User: The target is LptC, the periplasmic protein of the lipopolysaccharide export ABC transporter, from Hymenobacteraceae. Where does this 75-residue minibinder sit on it?

Target: MRRIGLFYLMLLLSVLTWGCQGADDAVKPIEYKGPSSETYNQVTIYSDSAKTKLKLSAPVEQQLQNGDVVYPKGLYITFYEEGVPTSIISAKYAKYDKAKDLYFARNNVVVKNTKKNEQLNTEELFWQRQKRSIYTDKFVRITSAEEVVTGVGLTANEDFSNYQLKQFSGSFMLKQ

Starting binder: QERIVHFRFSINAGTKRRHGDDDDDDADIEVEIEADLDEDELAEVKERMKIAAKNGANPRDLIAIYREILARQQQ

Structure prediction before any mutation:
């Protein structure tokens, strides 16, 4: 009786093993080429010492298999200083490059400093979050109440409180 | 009256110091401005902008120097 039970156990084990191997052979996995996950109406808040430092929101966030993140419907970022919003970055498309630790934004890129009421418009922008800096090698237009400044290539801090242009032109209103 | 003033500024980074050269590493500023500045006023604008640029001033601060000198002409 024990030898018959061992025989049925061995037979049962062999059937289970055969079925697992057969399932592997019978089904070729479809290579998945899309994102690993997709999130709608994503909001991410980064804080330091219990104070909000930035808020990142996107209608669609796509996590890729390599760890990159795509924002195919755009990205909206608010920067804070002492809990007060200081600047905004928006674009109609963005991507986070995990290997470079670098955000890329394009399509109607807008940066606004809310305290100075100054706005940057450009076609693309890079954001280095750890360095708290933004840059582009493209045409930029900077507008304020009385000034328009244009140039090619910009570096700035992420809240757009300071920016550098090597060559720039534009116009201002001279009063009285 | 109000009027629109046009400008074009170019700021060159400091040049590479050669051995035995002068101490002057100041950025060069090329200025094309729409203004009735005399030679002394233009020299003042360039000098003040050069100092400001060396100290990390942004374009807004450089434009303010030019605006200030133009405002003095209206007195």
């Amino acid at each position: 009786m024990r030898r018959i039970g061992l025989f049925y156990l061995m037979l049962l084990l062999s059937v289970l093993t055969w079925g697992c191997q057969g399932a592997d052979d019978a089904v070729k996995p479809i290579e998945y080429k899309g994102p690993s996950s997709e999130t709608y109406n994503q909001v991410t808040i980064y804080s330091d010492s219990a104070k909000t430092k930035l808020k990142l929101s996107a209608p669609v966030e796509q996590q890729l298999q390599n760890g990159d993140v795509v924002y195919p419907k755009g990205l909206y970022i608010t920067f804070y200083e002492e809990g007060v919003p200081t600047s905004i970055i928006s674009a109609k498309y963005a991507k986070y490059d995990k290997a470079k630790d670098l955000y890329f934004a394009r399509n109607n890129v807008v940066v606004k400093n809310t305290k100075k009421n100054e706005q940057l418009n450009t076609e693309e922008l890079f954001w280095q979050r750890q360095k708290r800096s933004i840059y582009t090698d493209k045409f930029v237009r900077i507008t304020s109440a009385e000034e328009v400044v244009t140039g090619v290539g910009l570096t700035a801090n992420e809240d757009f409180s300071n920016y550098q242009l090597k060559q720039f032109s534009g116009s201002f209103m001279l009063k009285q | 009256q109000e009027r629109i003033v046009h400008f074009r500024f170019s700021i060159n980074a400091g040049t590479k110091r050669r051995h035995g050269d002068d101490d002057d590493d100041d950025a060069d500023i090329e200025v094309e401005i729409e203004a009735d500045l005399d030679e002394d006023e233009l020299a003042e604008v360039k000098e003040r902008m050069k100092i400001a640029a060396k100290n990390g001033a942004n374009p807004r601060d450089l434009i303010a120097i030019y605006r200030e000198i133009l405002a003095r002409q209206q007195q």

Model: Mainly along the target's C-terminal stretch, Ser161 to Gln176. The binder's first strand pairs with it, while a loop and the second helix lie alongside. Residues numbered above 100 here are the target's, and the rest are the binder's. All structures and binding outcomes here are computed rather than measured.

User: What would you expect from p.Ile4Leu + p.Phe7Gln?

Model: Expect much weaker binding. In the parent sequence, binder Ile4 touches target Met173, while Phe7 lies across Phe168 through Phe172 and makes a backbone hydrogen bond to Gly170. The mutant cannot be placed reliably. Trading a broad aromatic ring for a polar amide is a plausible cause, though this pair does not isolate it.

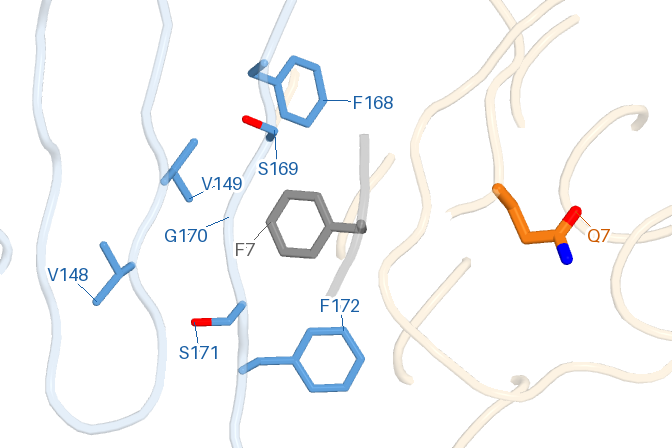
Binder p.Phe7Gln, overlaid on the parent's pose near target Phe168 to Phe172, with the old side chain gray, the new one orange and target residues blue. Here and below, any dashes link polar atoms that lie close in one sampled model; a bond that most other predictions lack is treated as absent in the text.

User: Explain what p.Arg8Lys + p.Tyr66Trp does to binding.

Model: It is predicted to impair binding. Lys8 still meets target Ser169, and Trp66 still meets Phe172. Elsewhere, Ile63 reaches Glu147, but Ile4 leaves Met173, and hydrogen bonds from Ser10 to Gln167 and Ala57 to Gln164 disappear. The bulkier ring may shift the fit, but either substitution could be responsible.

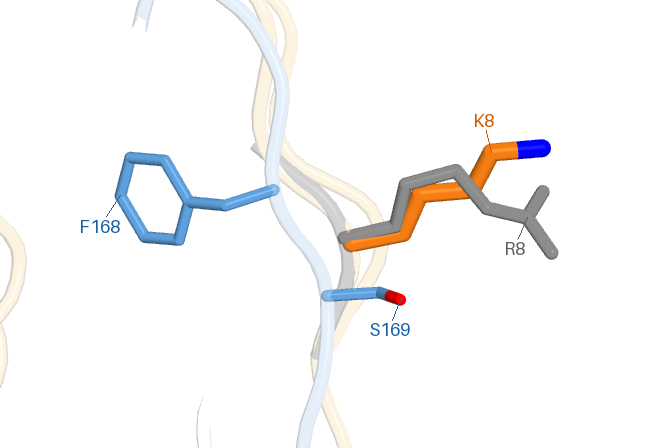
Binder p.Arg8Lys beside target Phe168 and Ser169.

User: Rate p.Gln1Asp + p.Val5Thr as positive, negative or null for affinity.

Model: Strongly negative, as modelled. Gln1 pairs with the backbone of target Gln176, and Val5 pairs with Phe172 while resting against it and Leu174. The mutant has no dependable bound structure. Threonine would put a hydroxyl into that greasy contact, which may be costly, although Asp1 could also contribute.

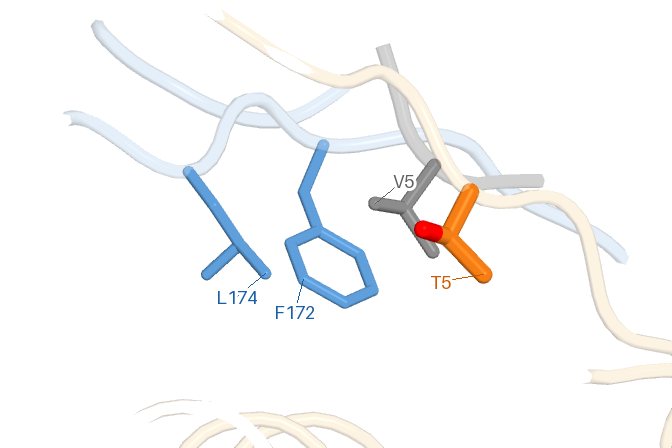
Binder p.Val5Thr beside target Phe172 and Leu174.

User: What would you expect with p.Glu2Asp + p.Gln74Met?

Model: Expect roughly unchanged binding. Asp2 keeps the contacts with target Met173 and Lys175, and Met74 adds Leu174 to the existing Gln176 contact. The extra packing brings no evident advantage, so the starting binder remains the parent sequence.

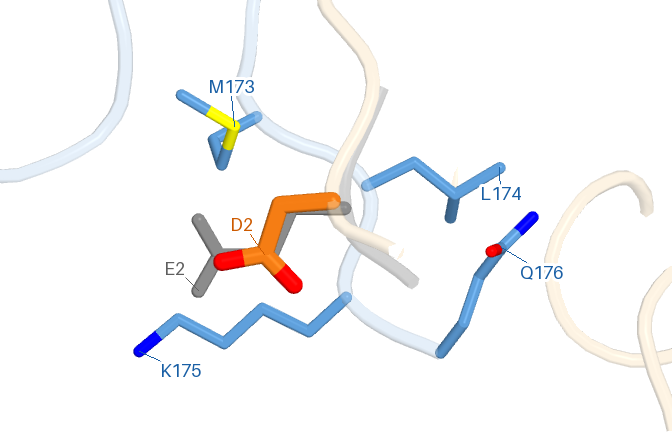
Binder p.Glu2Asp beside target Met173 and Lys175.

User: What does p.Glu2Asn + p.Phe9Ile do?

Model: It enhances predicted binding, and both substitutions enter the parent sequence. Ile9 preserves the backbone pairing and packing with target Phe168, while Asn2 retains Met173 but loses Lys175 in this model. Ser10 gives up its hydrogen bond to Gln167, but binder Asn58 now rests on Asn162 and bonds to the backbones of Ser161 and Tyr163. A better seated loop may explain the gain, which cannot be assigned to either substitution alone.

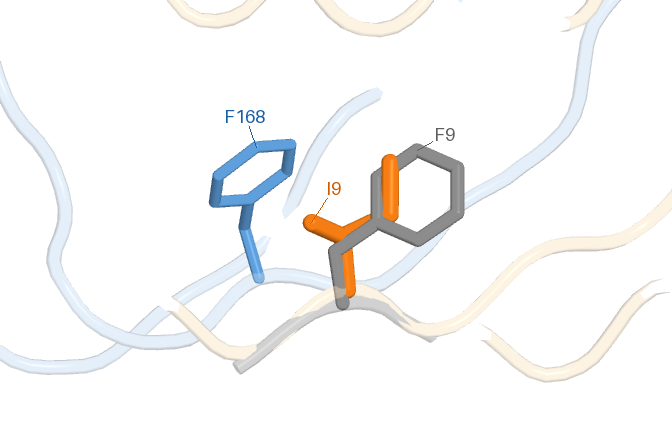
Binder p.Phe9Ile beside target Phe168.

User: How would you rate p.Phe7Leu + p.Arg67Lys?

Model: Strongly negative for predicted affinity, with no trustworthy placement. Besides the Phe7 ring, it replaces Arg67, which forms salt bridges with target Glu146 and Glu147, touches Phe172 and bonds to the Met173 backbone. Leucine covers less surface and lysine offers fewer hydrogen bonds, so either could matter.

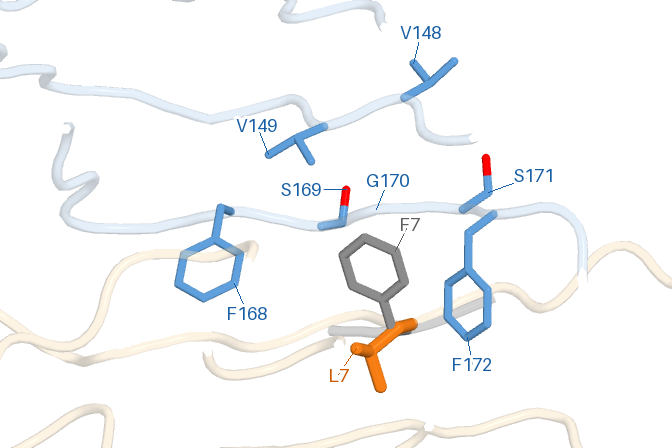
Binder p.Phe7Leu near target Val148, Val149, Phe168 and Phe172.

User: What should I expect from p.Val5Pro + p.Gly56Tyr?

Model: Expect far weaker binding. Both original residues use backbone hydrogen bonds, Val5 to target Phe172 and Gly56 to Gln164. Proline lacks the amide hydrogen used in strand pairing, and tyrosine may strain a loop built around glycine. Both ideas are inferences, since no convincing complex emerges.

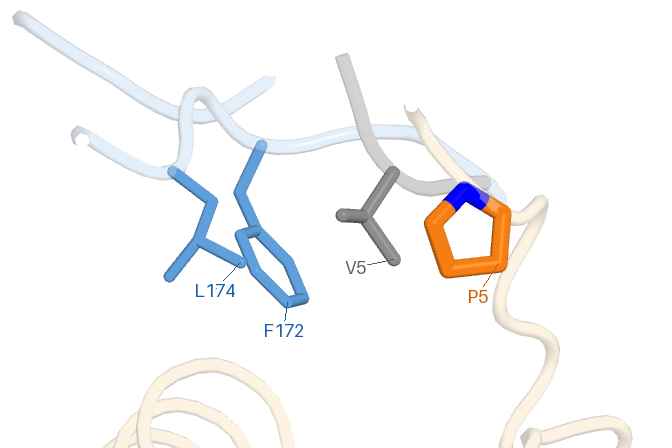
Binder p.Val5Pro, overlaid on the parent's pose beside target Phe172 and Leu174.

User: Explain the effect of p.Pro59Thr + p.Ala71Gln.

Model: It is predicted to enhance binding, and this mutant becomes the parent sequence. Pro59 only nestles against target Tyr163, Leu165 and Phe168. Threonine, with its amide hydrogen and hydroxyl, bonds to the backbones of Tyr163 and Leu165 while still touching both aromatic residues. Ala71 has no steady partner, whereas Gln71 reaches Leu174 and bonds to the Lys175 backbone. Ile63 also gains Glu147 and Val149, while Ala57 loses its bond to Gln164. Either substitution may help by satisfying exposed target backbone.

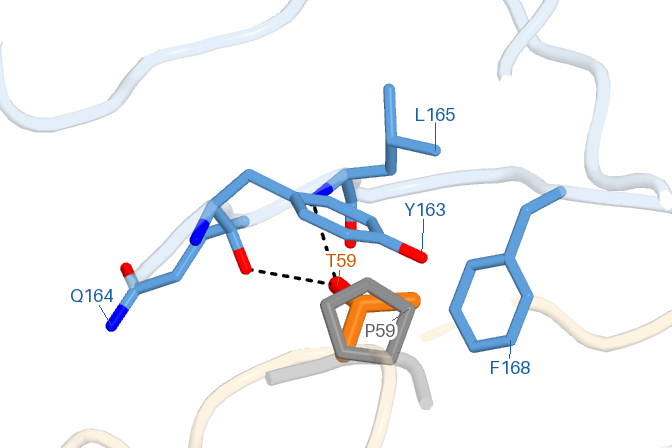
Binder p.Pro59Thr beside target Tyr163, Leu165 and Phe168.

User: Is p.Arg8His + p.Ser10Glu positive, negative or null?

Model: Null, by prediction. Arg8 and Ser10 only graze the target. His8 hydrogen-bonds to Ser169 and Glu10 lies against Gln167, but such polar contacts may do little more than replace water. Neither is carried forward.

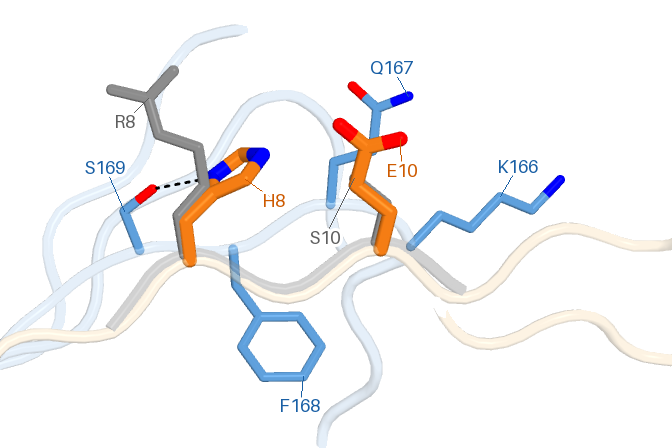
Binder p.Arg8His + p.Ser10Glu along target Lys166 to Ser169.

User: What would you expect if p.His6Asn + p.Lys16Leu were applied?

Model: Expect about the same binding. His6 rests on target Ser171, which Asn6 merely brushes, suggesting that this contact is dispensable. Binder position 16 makes no lasting target contact with either side chain.

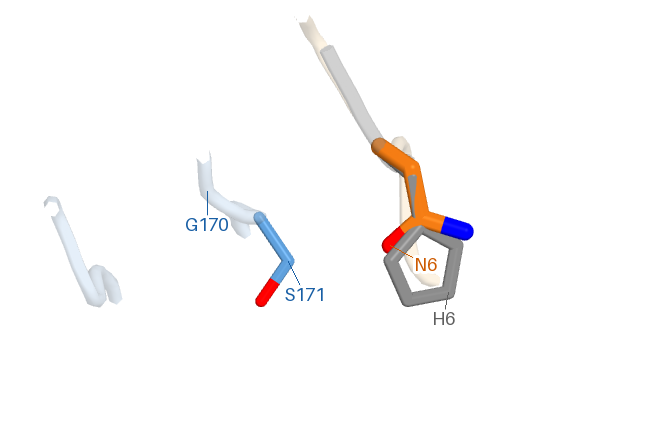
Binder p.His6Asn beside target Gly170 and Ser171.

User: Explain what p.Arg3Phe + p.Ile63Trp does.

Model: It impairs modelled binding. Phe3 keeps the backbone bond to target Leu174 but loses arginine's packing there. Trp63 touches Glu147, Val149, Phe168 and Phe172, just as isoleucine does. Nearby, Asn58 gains packing against Tyr163 and Arg60 loses its bond to Ser161. Crowding under the helix or the lost Leu174 contact could account for the decline.

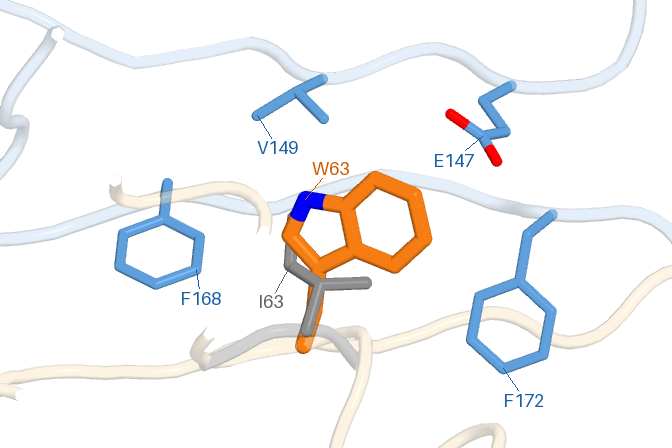
Binder p.Ile63Trp among target Glu147, Val149, Phe168 and Phe172.

User: Rate p.Gln1Asn + p.Arg8His for affinity.

Model: Most likely null, as computed. Asn1 loses the backbone pairing with target Gln176, and His8 again bonds to Ser169. Arg3 stops packing against Leu174, and Gln74 trades Gln176 packing for a bond to the Lys175 backbone. This end of the interface seems to tolerate rearrangement.

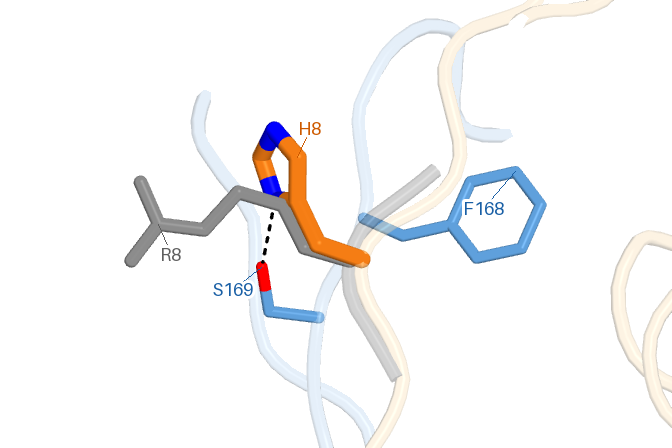
Binder p.Arg8His beside target Phe168 and Ser169.

User: What would you expect from p.Ile4Leu + p.His6Asn?

Model: Expect little change in binding. Leu4 settles against target Ser171 and Met173, which Ile4 only skims in this parent. Asn6 loosens from Ser171, and Gln74 loses its Gln176 packing. Tolerance of Leu4 here points toward p.Phe7Gln as the problem in the earlier pair.

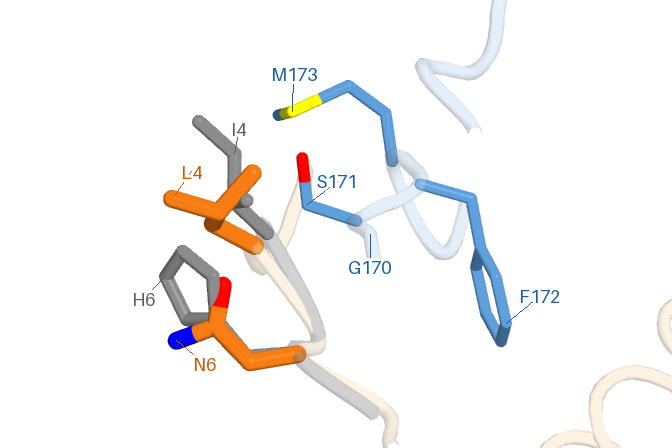
Binder p.Ile4Leu + p.His6Asn along target Gly170 to Met173.

User: What does p.Arg3Met + p.Arg8His do to binding?

Model: It leaves predicted binding essentially unchanged. Met3 reproduces arginine's backbone bond and packing with target Leu174, suggesting that a long flexible chain serves here without a charge. His8 bonds to Ser169, again with no apparent benefit.

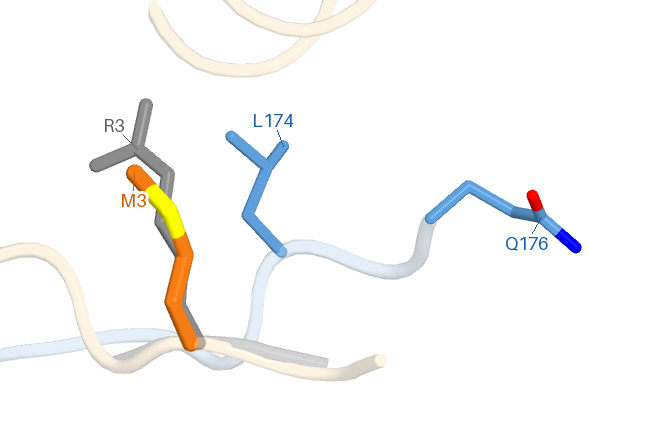
Binder p.Arg3Met beside target Leu174 and Gln176.

User: How do you rate p.Phe7Leu + p.Leu62Met?

Model: Strongly negative, the prediction says. Leu7 keeps the backbone bond to target Gly170, but its packing shrinks to Phe172, while Met62 retains leucine's contact with Phe168. Hydrogen bonds reshuffle: Gly56 loses Gln164 as Ala57 gains it, Asn58 switches from Ser161 to Asn162, and His6 bonds to Ser171 instead of packing there. Every mutant lacking Phe7 fares far worse, which implicates the ring, although each carries a second substitution.

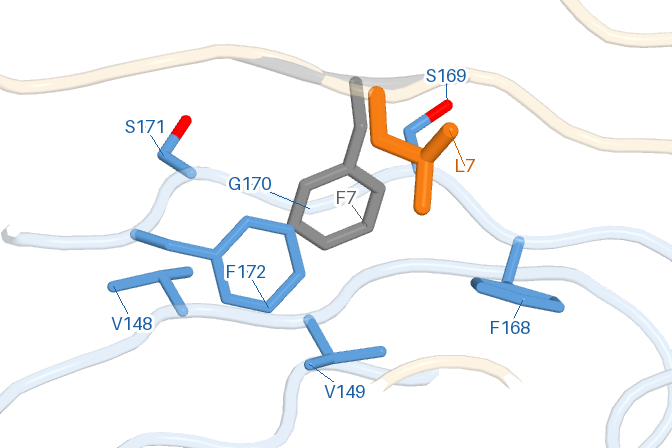
Binder p.Phe7Leu near target Val148, Val149 and Phe168 to Phe172.

User: What would you expect with p.Arg3Met + p.Tyr66Leu?

Model: Expect roughly unchanged binding. Met3 again holds target Leu174, and Leu66 takes over tyrosine's contact with Phe172, although Leu70 loses its own. Binder position 66 apparently does not need an aromatic ring.

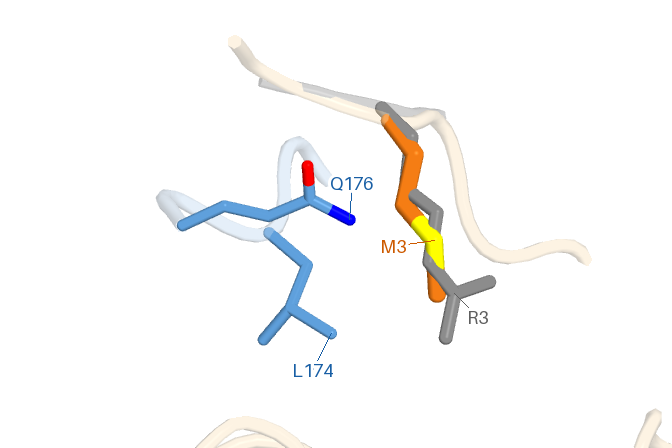
Binder p.Arg3Met with target Leu174 and Gln176.

User: Which design comes out best, and what does this target want from a binder?

Model: The best carries p.Glu2Asn + p.Phe9Ile + p.Pro59Thr + p.Ala71Gln. It is predicted to bind far better than the starting binder, with a confidently modelled interface.

Final binder: QNRIVHFRISINAGTKRRHGDDDDDDADIEVEIEADLDEDELAEVKERMKIAAKNGANTRDLIAIYREILQRQQQ

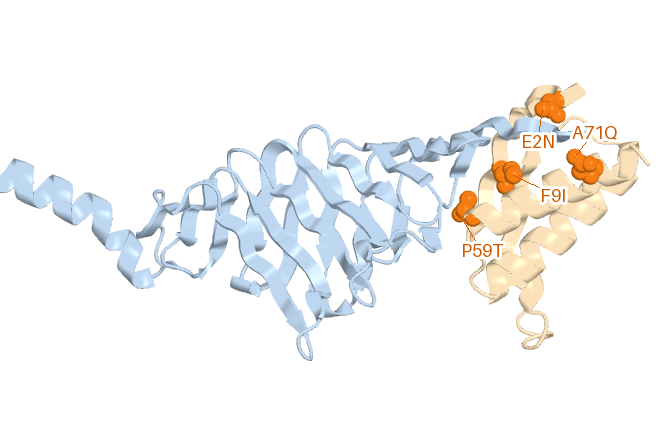
The whole final complex, with the target pale blue, the binder pale orange and side chains that differ from the start as orange spheres.

The predictions favor a binder strand that pairs with the target backbone from Lys166 to Gln176 through positions 1, 3, 5, 7, 9 and 11. Its side chains cover target Phe168, Phe172 and Leu174, with phenylalanine at 7, valine at 5, a hydrophobic residue such as isoleucine at 9, and a flexible arginine or methionine at 3.

On the helix, they favor moderately sized hydrophobic residues: Leu62, Ile63, Leu70, and tyrosine or leucine at 66. Around these, binder Asn58, Thr59 and Gln71 hydrogen-bond to the target backbone, while Arg60 and Arg67 form salt bridges with target Glu118 and Glu147, respectively.

Binder positions 4, 6, 8, 10 and 74 appear more forgiving, and extra contacts there bring little predicted gain. Because the substitutions come in pairs, individual blame is inferred, but the predictions argue against removing the ring at 7, putting a polar residue or proline at 5, and placing tryptophan at 63 or 66.